Mutations in a minibinder against a bacterial Aha1-like domain

The target is a bacterial protein containing an Activator of Hsp90 ATPase homologue 1/2-like C-terminal domain. Its binding site spans helices and strands, with aromatic residues and methionines bordered by charged side chains. All structures and outcomes here are computed, so statements about binding describe modelled interfaces that no experiment has tested.

Target sequence: MKKVKFTVAIDAPREKVWNVLWNDDTYKKWTSVFSEGSKAVSDWKEGSKIHFLDANNNGMYSMISKYVDNETMNFTHIGNIKNGEEQPQDETTQSWSGCTENYLLTDASGGTLLSVEMDMTEEFINYFNEKFPLALDFVKKLAEA

Starting binder, 73 residues: QFFNSPLYLAFYLPFMTLEELKELKEEQYEKLRSLERRLRDGEDRERVEERIKDAEEIIEIVKKRIEKREAEQ

The predicted pose of the binder on its target:
């Protein structure tokens, strides 16, 4: 498992970028670069669970481990969801539980610098070196519109 | 059956059981066959070709993980 980082400069204020990232309608758009029909379900506060689901309600549940409005959204991944239900952790899920996916917005030259830092298996690094810039470009386009 | 987002496969692929990996591979081949059929039928060529490329990349990643898991047994 390696820690990887992706960045994009966006000509929009942090609040607008934040809303594009996490509002349901725009979340589905920029994440469609990876998969169709993705959604995130949460109370959207630090310490809350978040469910990352596909169209079949299968997915992953995580903890929002840090939340600073318009600045920081950190996820710590916990386990699997099957048919909308959180699965109990077992030896396998305990092996990858605690992997992180962290989003940071900072002010930069009248706009926003978006950084994403996450754990990733080596097998996917080349795939995401191609795909993540496309997803972040979609965030940029949505925020600048 | 599996959460198909590559974004989340990147976290748990190394920890999937051999049975789970083989099931995921089968699902990706089914998706590929469906996409190839749509391509032959002339539907949405550019978009379908992009989806085919994605499926093929994911299949290659999964196959390499299966090989690695089998070598560990």
């Amino acid at each position: 498992m390696k820690k990887v980082k992706f960045t994009v400069a966006i000509d929009a204020p942090r609040e607008k970028v934040w809303n594009v990232l996490w509002n349901d309608d725009t979340y589905k758009k920029w994440t469609s670069v990876f998969s169709e029909g993705s959604k995130a379900v949460s109370d959207w506060k630090e310490g809350s669970k978040i469910h990352f689901l596909d169209a079949n309600n299968n997915g992953m549940y995580s903890m929002i481990s840090k939340y600073v409005d318009n600045e920081t959204m950190n996820f710590t991944h916990i386990g699997n969801i099957k048919n909308g239900e959180e699965q109990p952790q077992d030896e396998t899920t305990q092996s990858w539980s605690g992997c992180t996916e962290n989003y940071l917005l900072t002010d930069a030259s009248g706009g926003t610098l978006l950084s994403v830092e996450m754990d990733m298996t080596e097998e996917f690094i080349n795939y995401f070196n191609e795909k993540f810039p496309l997803a972040l470009d979609f965030v940029k386009k949505l925020a600048e519109a | 059956q599996f959460f198909n987002s590559p974004l989340y496969l990147a976290f748990y692929l190394p920890f999937m059981t051999l049975e789970e990996l083989k099931e995921l591979k089968e699902e990706q081949y089914e998706k590929l066959r469906s996409l190839e059929r749509r391509l032959r039928d002339g539907e949405d060529r550019e978009r379908v070709e992009e989806r085919i490329k994605d499926a093929e990349e994911i299949i290659e990643i999964v196959k390499k993980r299966i090989e690695k898991r089998e070598a560990e047994q």

Each design mutates the incumbent, the best binder so far, and is compared with it.

The first design, F11L, changes a helix 1 phenylalanine that rests against target His77, Cys99, Met118 and Asp119. Predicted binding is improved, and this becomes the incumbent. The leucine keeps target His77 and Cys99 and trades the others for Met1 and Met60, suggesting that a smaller, branched side chain fits better here.

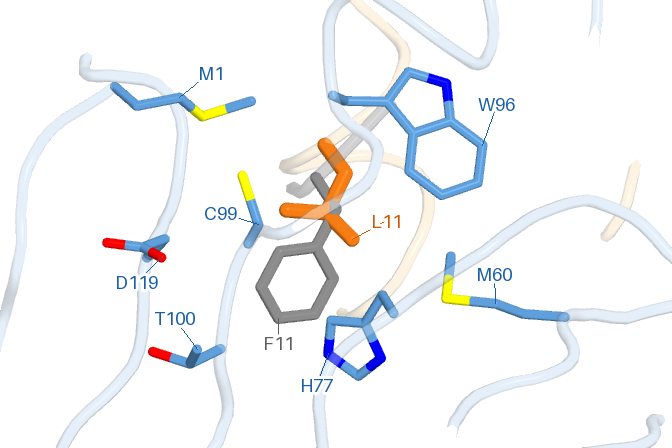
F11L near target Met1, Met60, His77 and Cys99, with the old side chain gray, the new one orange and target residues blue. In every panel, a dashed line is a polar contact in that particular model; only those that persist from model to model count as bonds in the text.

Q1M replaces the N-terminal glutamine, which only grazes target Asn58. Computed binding is essentially unchanged, and the incumbent stays. Methionine makes the same marginal contact, probably too peripheral for added hydrophobicity to matter.

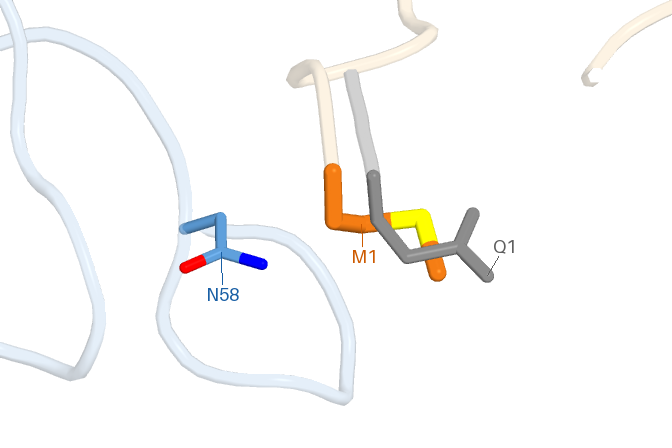
Q1M beside target Asn58.

In helix 3, E50K/I61Q changes a glutamate that brushes target Lys131 and an isoleucine lying against target Phe124. The calculation strongly disfavors the pair, which is discarded. No reliable bound arrangement emerges. A positive charge near the target lysine, a polar amide against the aromatic ring, or both could be responsible.

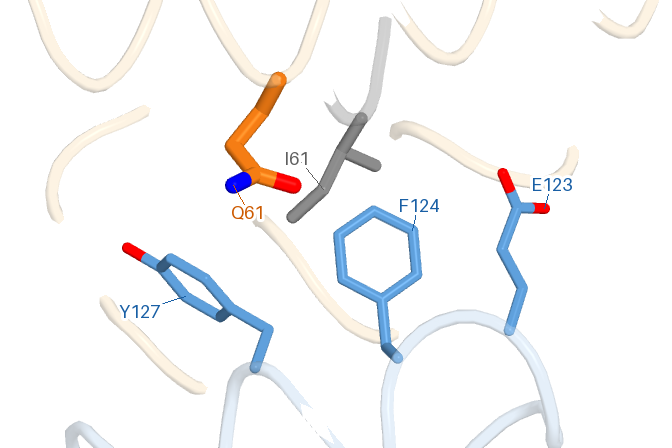
I61Q near target Glu123, Phe124 and Tyr127.

N4D/L11S/D54E/R65Y alters binder Asn4, which has no stable contact, the newly installed Leu11, and two charged residues. Binder Asp54 hydrogen-bonds to target Tyr127 and pairs with Lys131, while binder Arg65 pairs with target Glu123. Computed binding goes down sharply, and the incumbent stands. The binder cannot be placed with confidence, plausibly because serine gives up nonpolar packing and tyrosine cannot form a salt bridge.

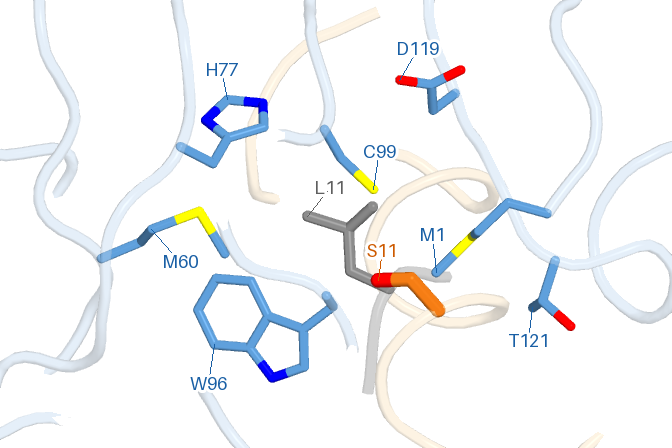
L11S, laid onto the earlier design's pose, among target Met1, Met60, His77 and Cys99.

A10H/D54I changes the same aspartate together with binder Ala10, which sits against target Phe124 and Phe128 and shares a backbone hydrogen bond with Thr121. The design is far inferior by the score and is dropped. Histidine keeps those partners and adds target Met120, whereas isoleucine only skims target Val33, Phe34 and Tyr127. Target Lys131 loses its salt bridge and now lies near binder Lys53. Poorer electrostatics may explain the result, as may crowding by the histidine.

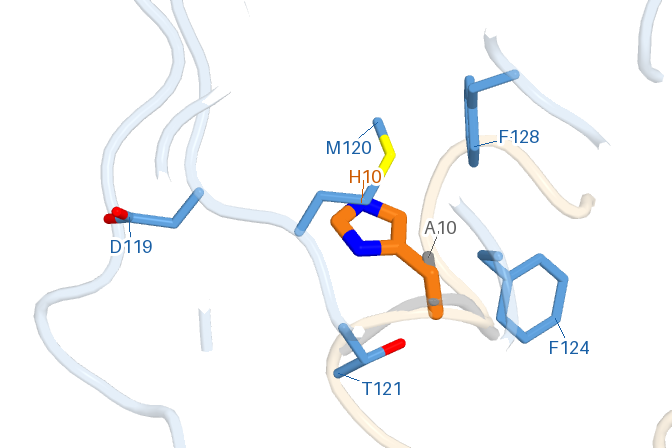
A10H near target Met120, Thr121, Phe124 and Phe128.

L9Q/P14K replaces a leucine touching target Phe124 and a proline touching target Thr121. Predicted binding is greatly reduced, so neither mutation is kept. The modelled complex is too uncertain to assign contacts, but both polar replacements may suit this surface less well than the nonpolar originals.

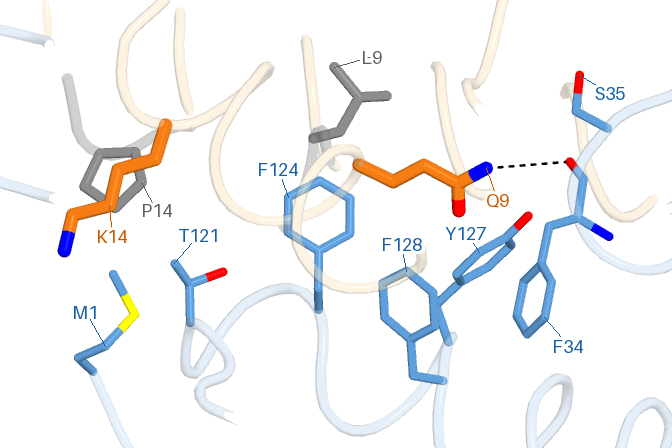
L9Q/P14K with target Thr121, Phe124 and Tyr127.

L7F/Y12S enlarges a leucine surrounded by target Phe34, Met118, Phe128 and Phe132, and shrinks a tyrosine resting on target Trp96. The combination is computed to be favorable and becomes the incumbent. The phenylalanine retains the leucine's neighbors and reaches target Glu101, while the serine hydrogen-bonds to target Trp96. Binder Tyr8 moves from target Phe52 to Asn80 and Trp96, and binder Phe15 gains a backbone hydrogen bond with target Thr92. A fuller aromatic pocket and more room around the tryptophan may both help, but their contributions are not separated.

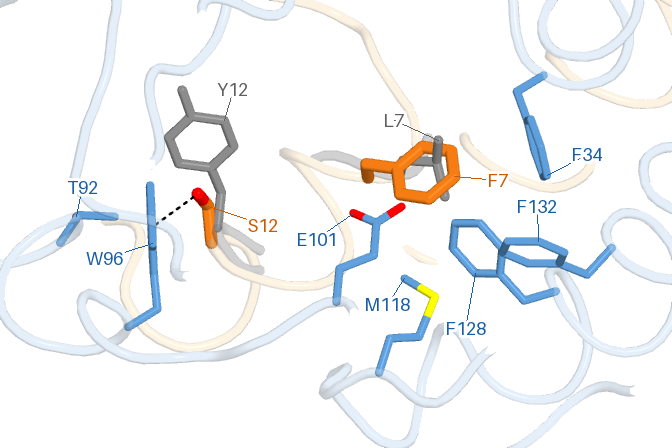
L7F/Y12S with target Phe34, Trp96, Met118, Phe128 and Phe132.

F2I changes a loop residue with no persistent target partner. The calculation is about neutral, leaving the incumbent in place. Isoleucine finds no partner either, consistent with a position outside the interface.

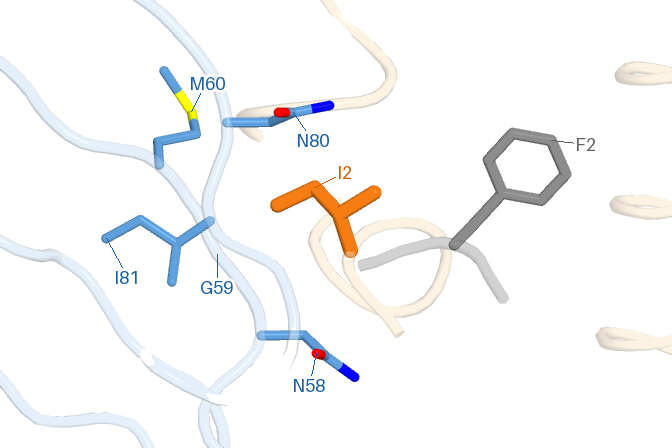
F2I with target Asn58, Met60 and Asn80.

L13V shortens a side chain that contacts target Glu123 and Phe124. Predicted binding is about the same, and the mutation is not adopted. Valine keeps only the phenylalanine contact, while binder Pro14 picks up target Glu123, perhaps compensating. Binder Tyr8 and Phe15 lose target Asn80 and Trp96, respectively, without evident cost.

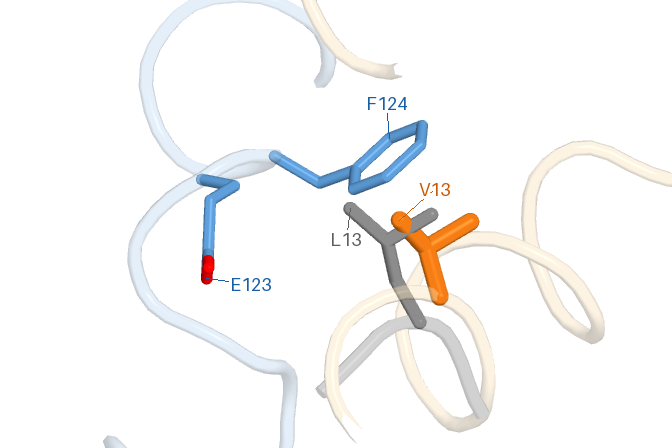
L13V beside target Glu123 and Phe124.

Q1S revisits the glutamine that lightly touches target Asn58. Computed binding holds roughly level, and the incumbent is retained. Serine makes no lasting contact, so that touch appears dispensable.

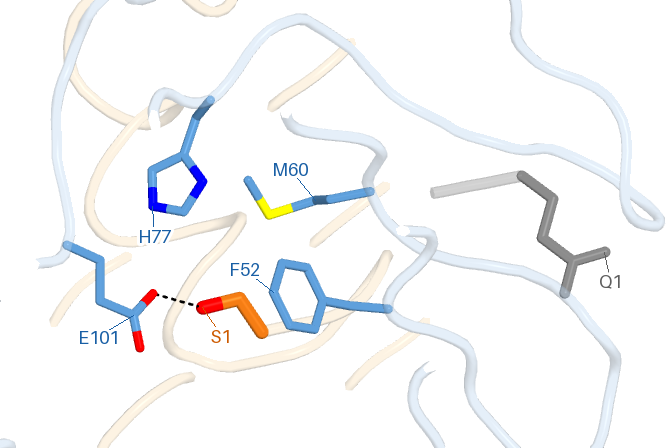
Q1S, with the old binder laid onto the new pose, and target Phe52, Met60, His77 and Glu101.

F7A/Y8F/F15L/E20P changes the phenylalanine in the aromatic pocket and binder Tyr8, which meets target Met60, Asn80 and Trp96. It also replaces binder Phe15, against target Thr92, Ser95 and Trp96, and binder Glu20, just within reach of that threonine. The set is computed to be highly unfavorable and is rejected. No dependable pose is found. Emptying the pocket is a plausible cause, although proline could also disturb helix 2.

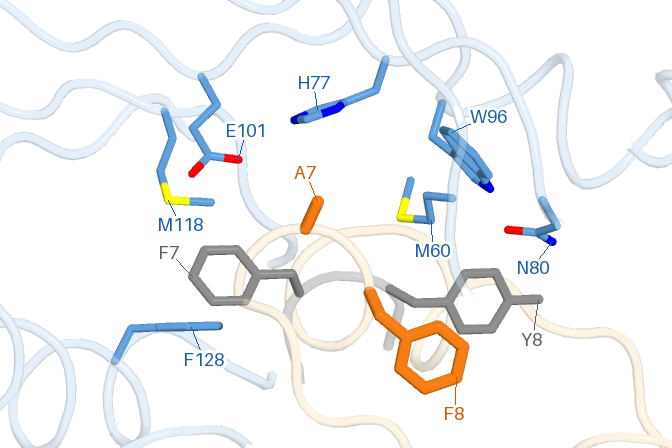
F7A/Y8F with target Met60, Asn80, Trp96, Met118 and Phe128.

F3Y/Y8L/L11T/L13N alters binder Phe3, now without a steady partner, and the helix 1 residues that together cover target Met60, His77, Trp96 and Phe124, among others. Computed binding falls steeply, and the incumbent remains. The binder's placement is again uncertain. Threonine, like serine earlier, may be too small and polar for position 11, but neither is tested alone.

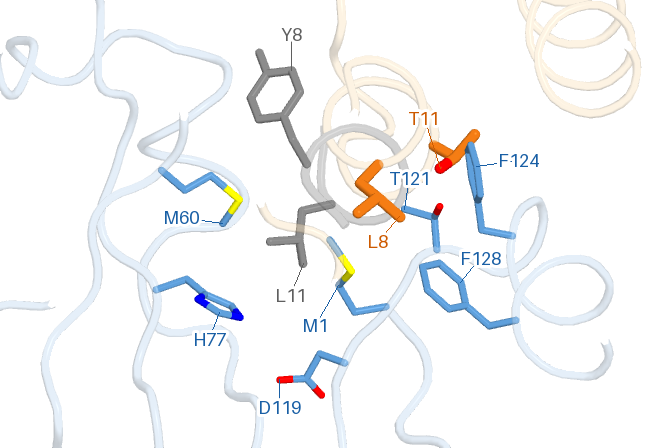
Y8L/L11T, laid onto the earlier design's pose, with target Met1, Met60 and His77.

F7L/Y8E/L9F/D54A restores the original pocket leucine and replaces the tyrosine against target Trp96, the leucine on target Phe124 and the aspartate paired with target Lys131. Strongly disfavored by the calculation, it is set aside. Binder Leu7 shifts from target Phe34 and Phe132 toward Met60 and His77. The glutamate hydrogen-bonds to target Asn80 but loses Trp96, the new phenylalanine stays on target Phe124, and alanine forfeits the salt bridge. Binder Ala10 also loses its backbone pairing with target Thr121, suggesting that the mutations together unseat helix 1.

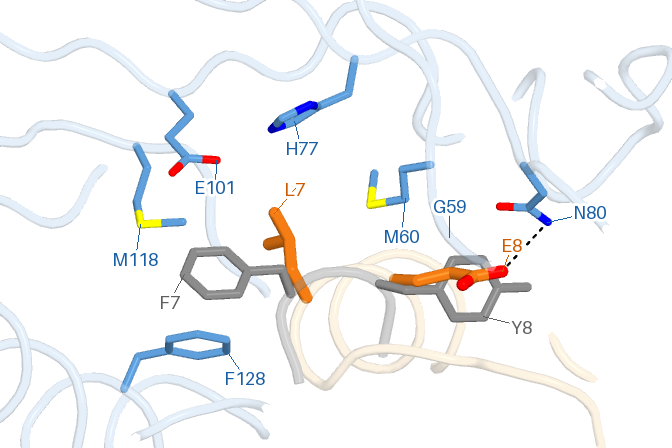
F7L/Y8E with target Met60, His77, Asn80, Met118 and Phe128.

R38H replaces a helix 2 arginine that forms a salt bridge with target Glu36. Predicted binding is effectively unchanged, so arginine stays. Histidine makes no steady contact, which may matter little because binder Arg51 also pairs with that glutamate.

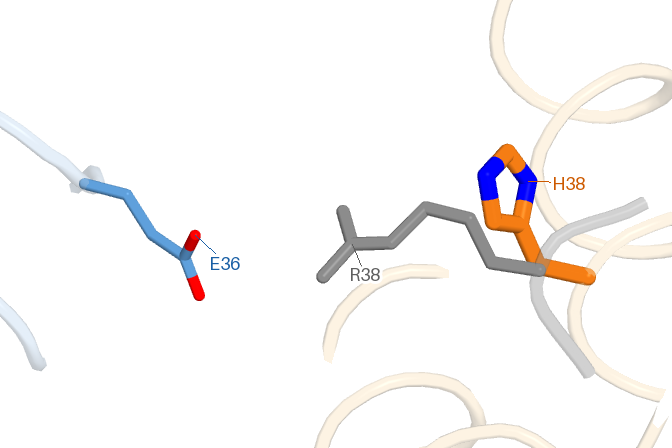
R38H with target Glu36.

E20I/R38Y/R51K/E57L changes both arginines, of which binder Arg51 also hydrogen-bonds to the backbone of target Ser32. Binder Glu20 grazes target Thr92, and binder Glu57 lies on target Tyr127 near the like-charged Glu130. The design is inferior by the score and is not carried forward. Positions 20 and 38 disengage, leucine maintains the tyrosine contact, and lysine keeps the salt bridge without the backbone hydrogen bond. Binder Tyr8 also loses target Asn80. These losses may outweigh any relief of charge repulsion.

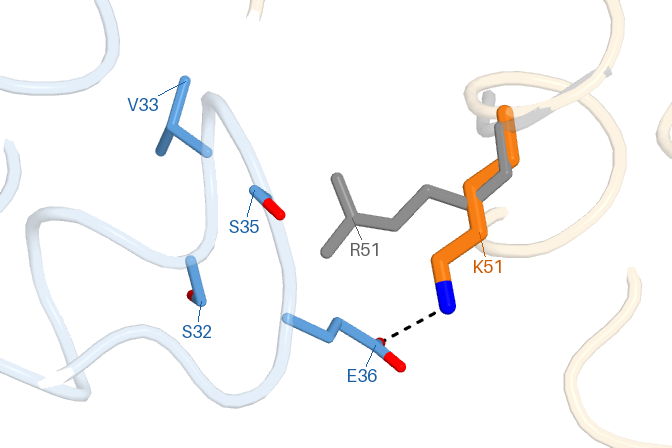
R51K near target Ser32 and Glu36.

Q1S/L13V/E50M/R51Y combines two individually neutral mutations with changes to binder Glu50, which currently lacks a stable contact, and the arginine engaging target Ser32 and Glu36. Computed binding goes up, making this the incumbent. The serine and valine behave much as before, while methionine gains nonpolar contact with target Val33. Tyrosine preserves the hydrogen bond to the target Ser32 backbone and rests against Glu36, and binder Arg47 now also bonds to that serine. Positions 50 and 51 probably supply the gain, though neither is isolated.

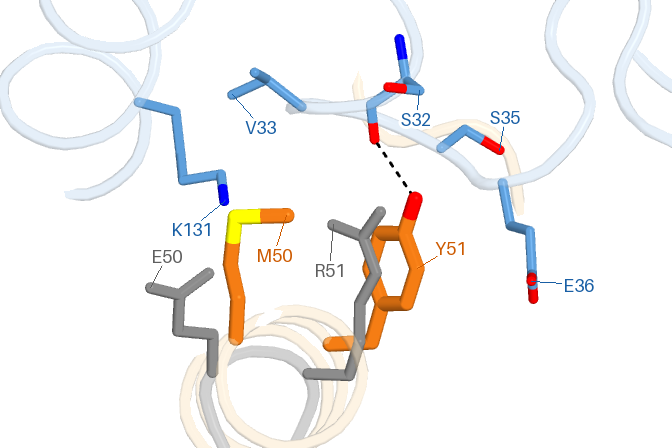
E50M/R51Y with target Ser32, Val33 and Glu36.

The best design overall carries Q1S/L7F/F11L/Y12S/L13V/E50M/R51Y. Its predicted binding is greatly improved over the start, and its interface is modelled with confidence.

Final sequence: SFFNSPFYLALSVPFMTLEELKELKEEQYEKLRSLERRLRDGEDRERVEMYIKDAEEIIEIVKKRIEKREAEQ

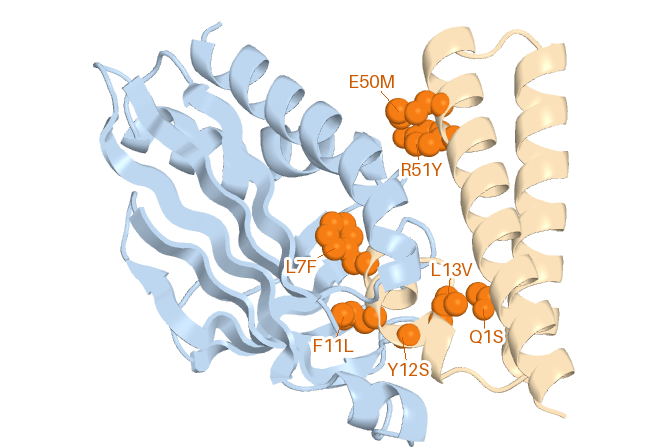
The final complex, with the target pale blue, the binder pale orange and side chains that differ from the start as orange spheres.

The predictions favor an interface carried by a largely nonpolar helix 1. Binder Phe7 fills the aromatic pocket, Leu11 fits beside target His77 and Cys99, and a small Ala10 pairs its backbone with target Thr121. Binder Tyr8 and Ser12 offer target Trp96 a ring and a hydroxyl, while binder Pro6, Leu9, Pro14, Phe15 and either leucine or valine at 13 extend the packing. In helix 3, the favored arrangement has Met50 and Tyr51 along target residues 32 to 36, a nonpolar Ile61, and Asp54 and Arg65 opposite target Lys131 and Glu123. Binder positions 1, 2 and 38 tolerate the single changes tried. The calculations argue against small or polar replacements at 7, 9, 11 and 61 and against losing Asp54, although each of these warnings rests on mutations made in combination.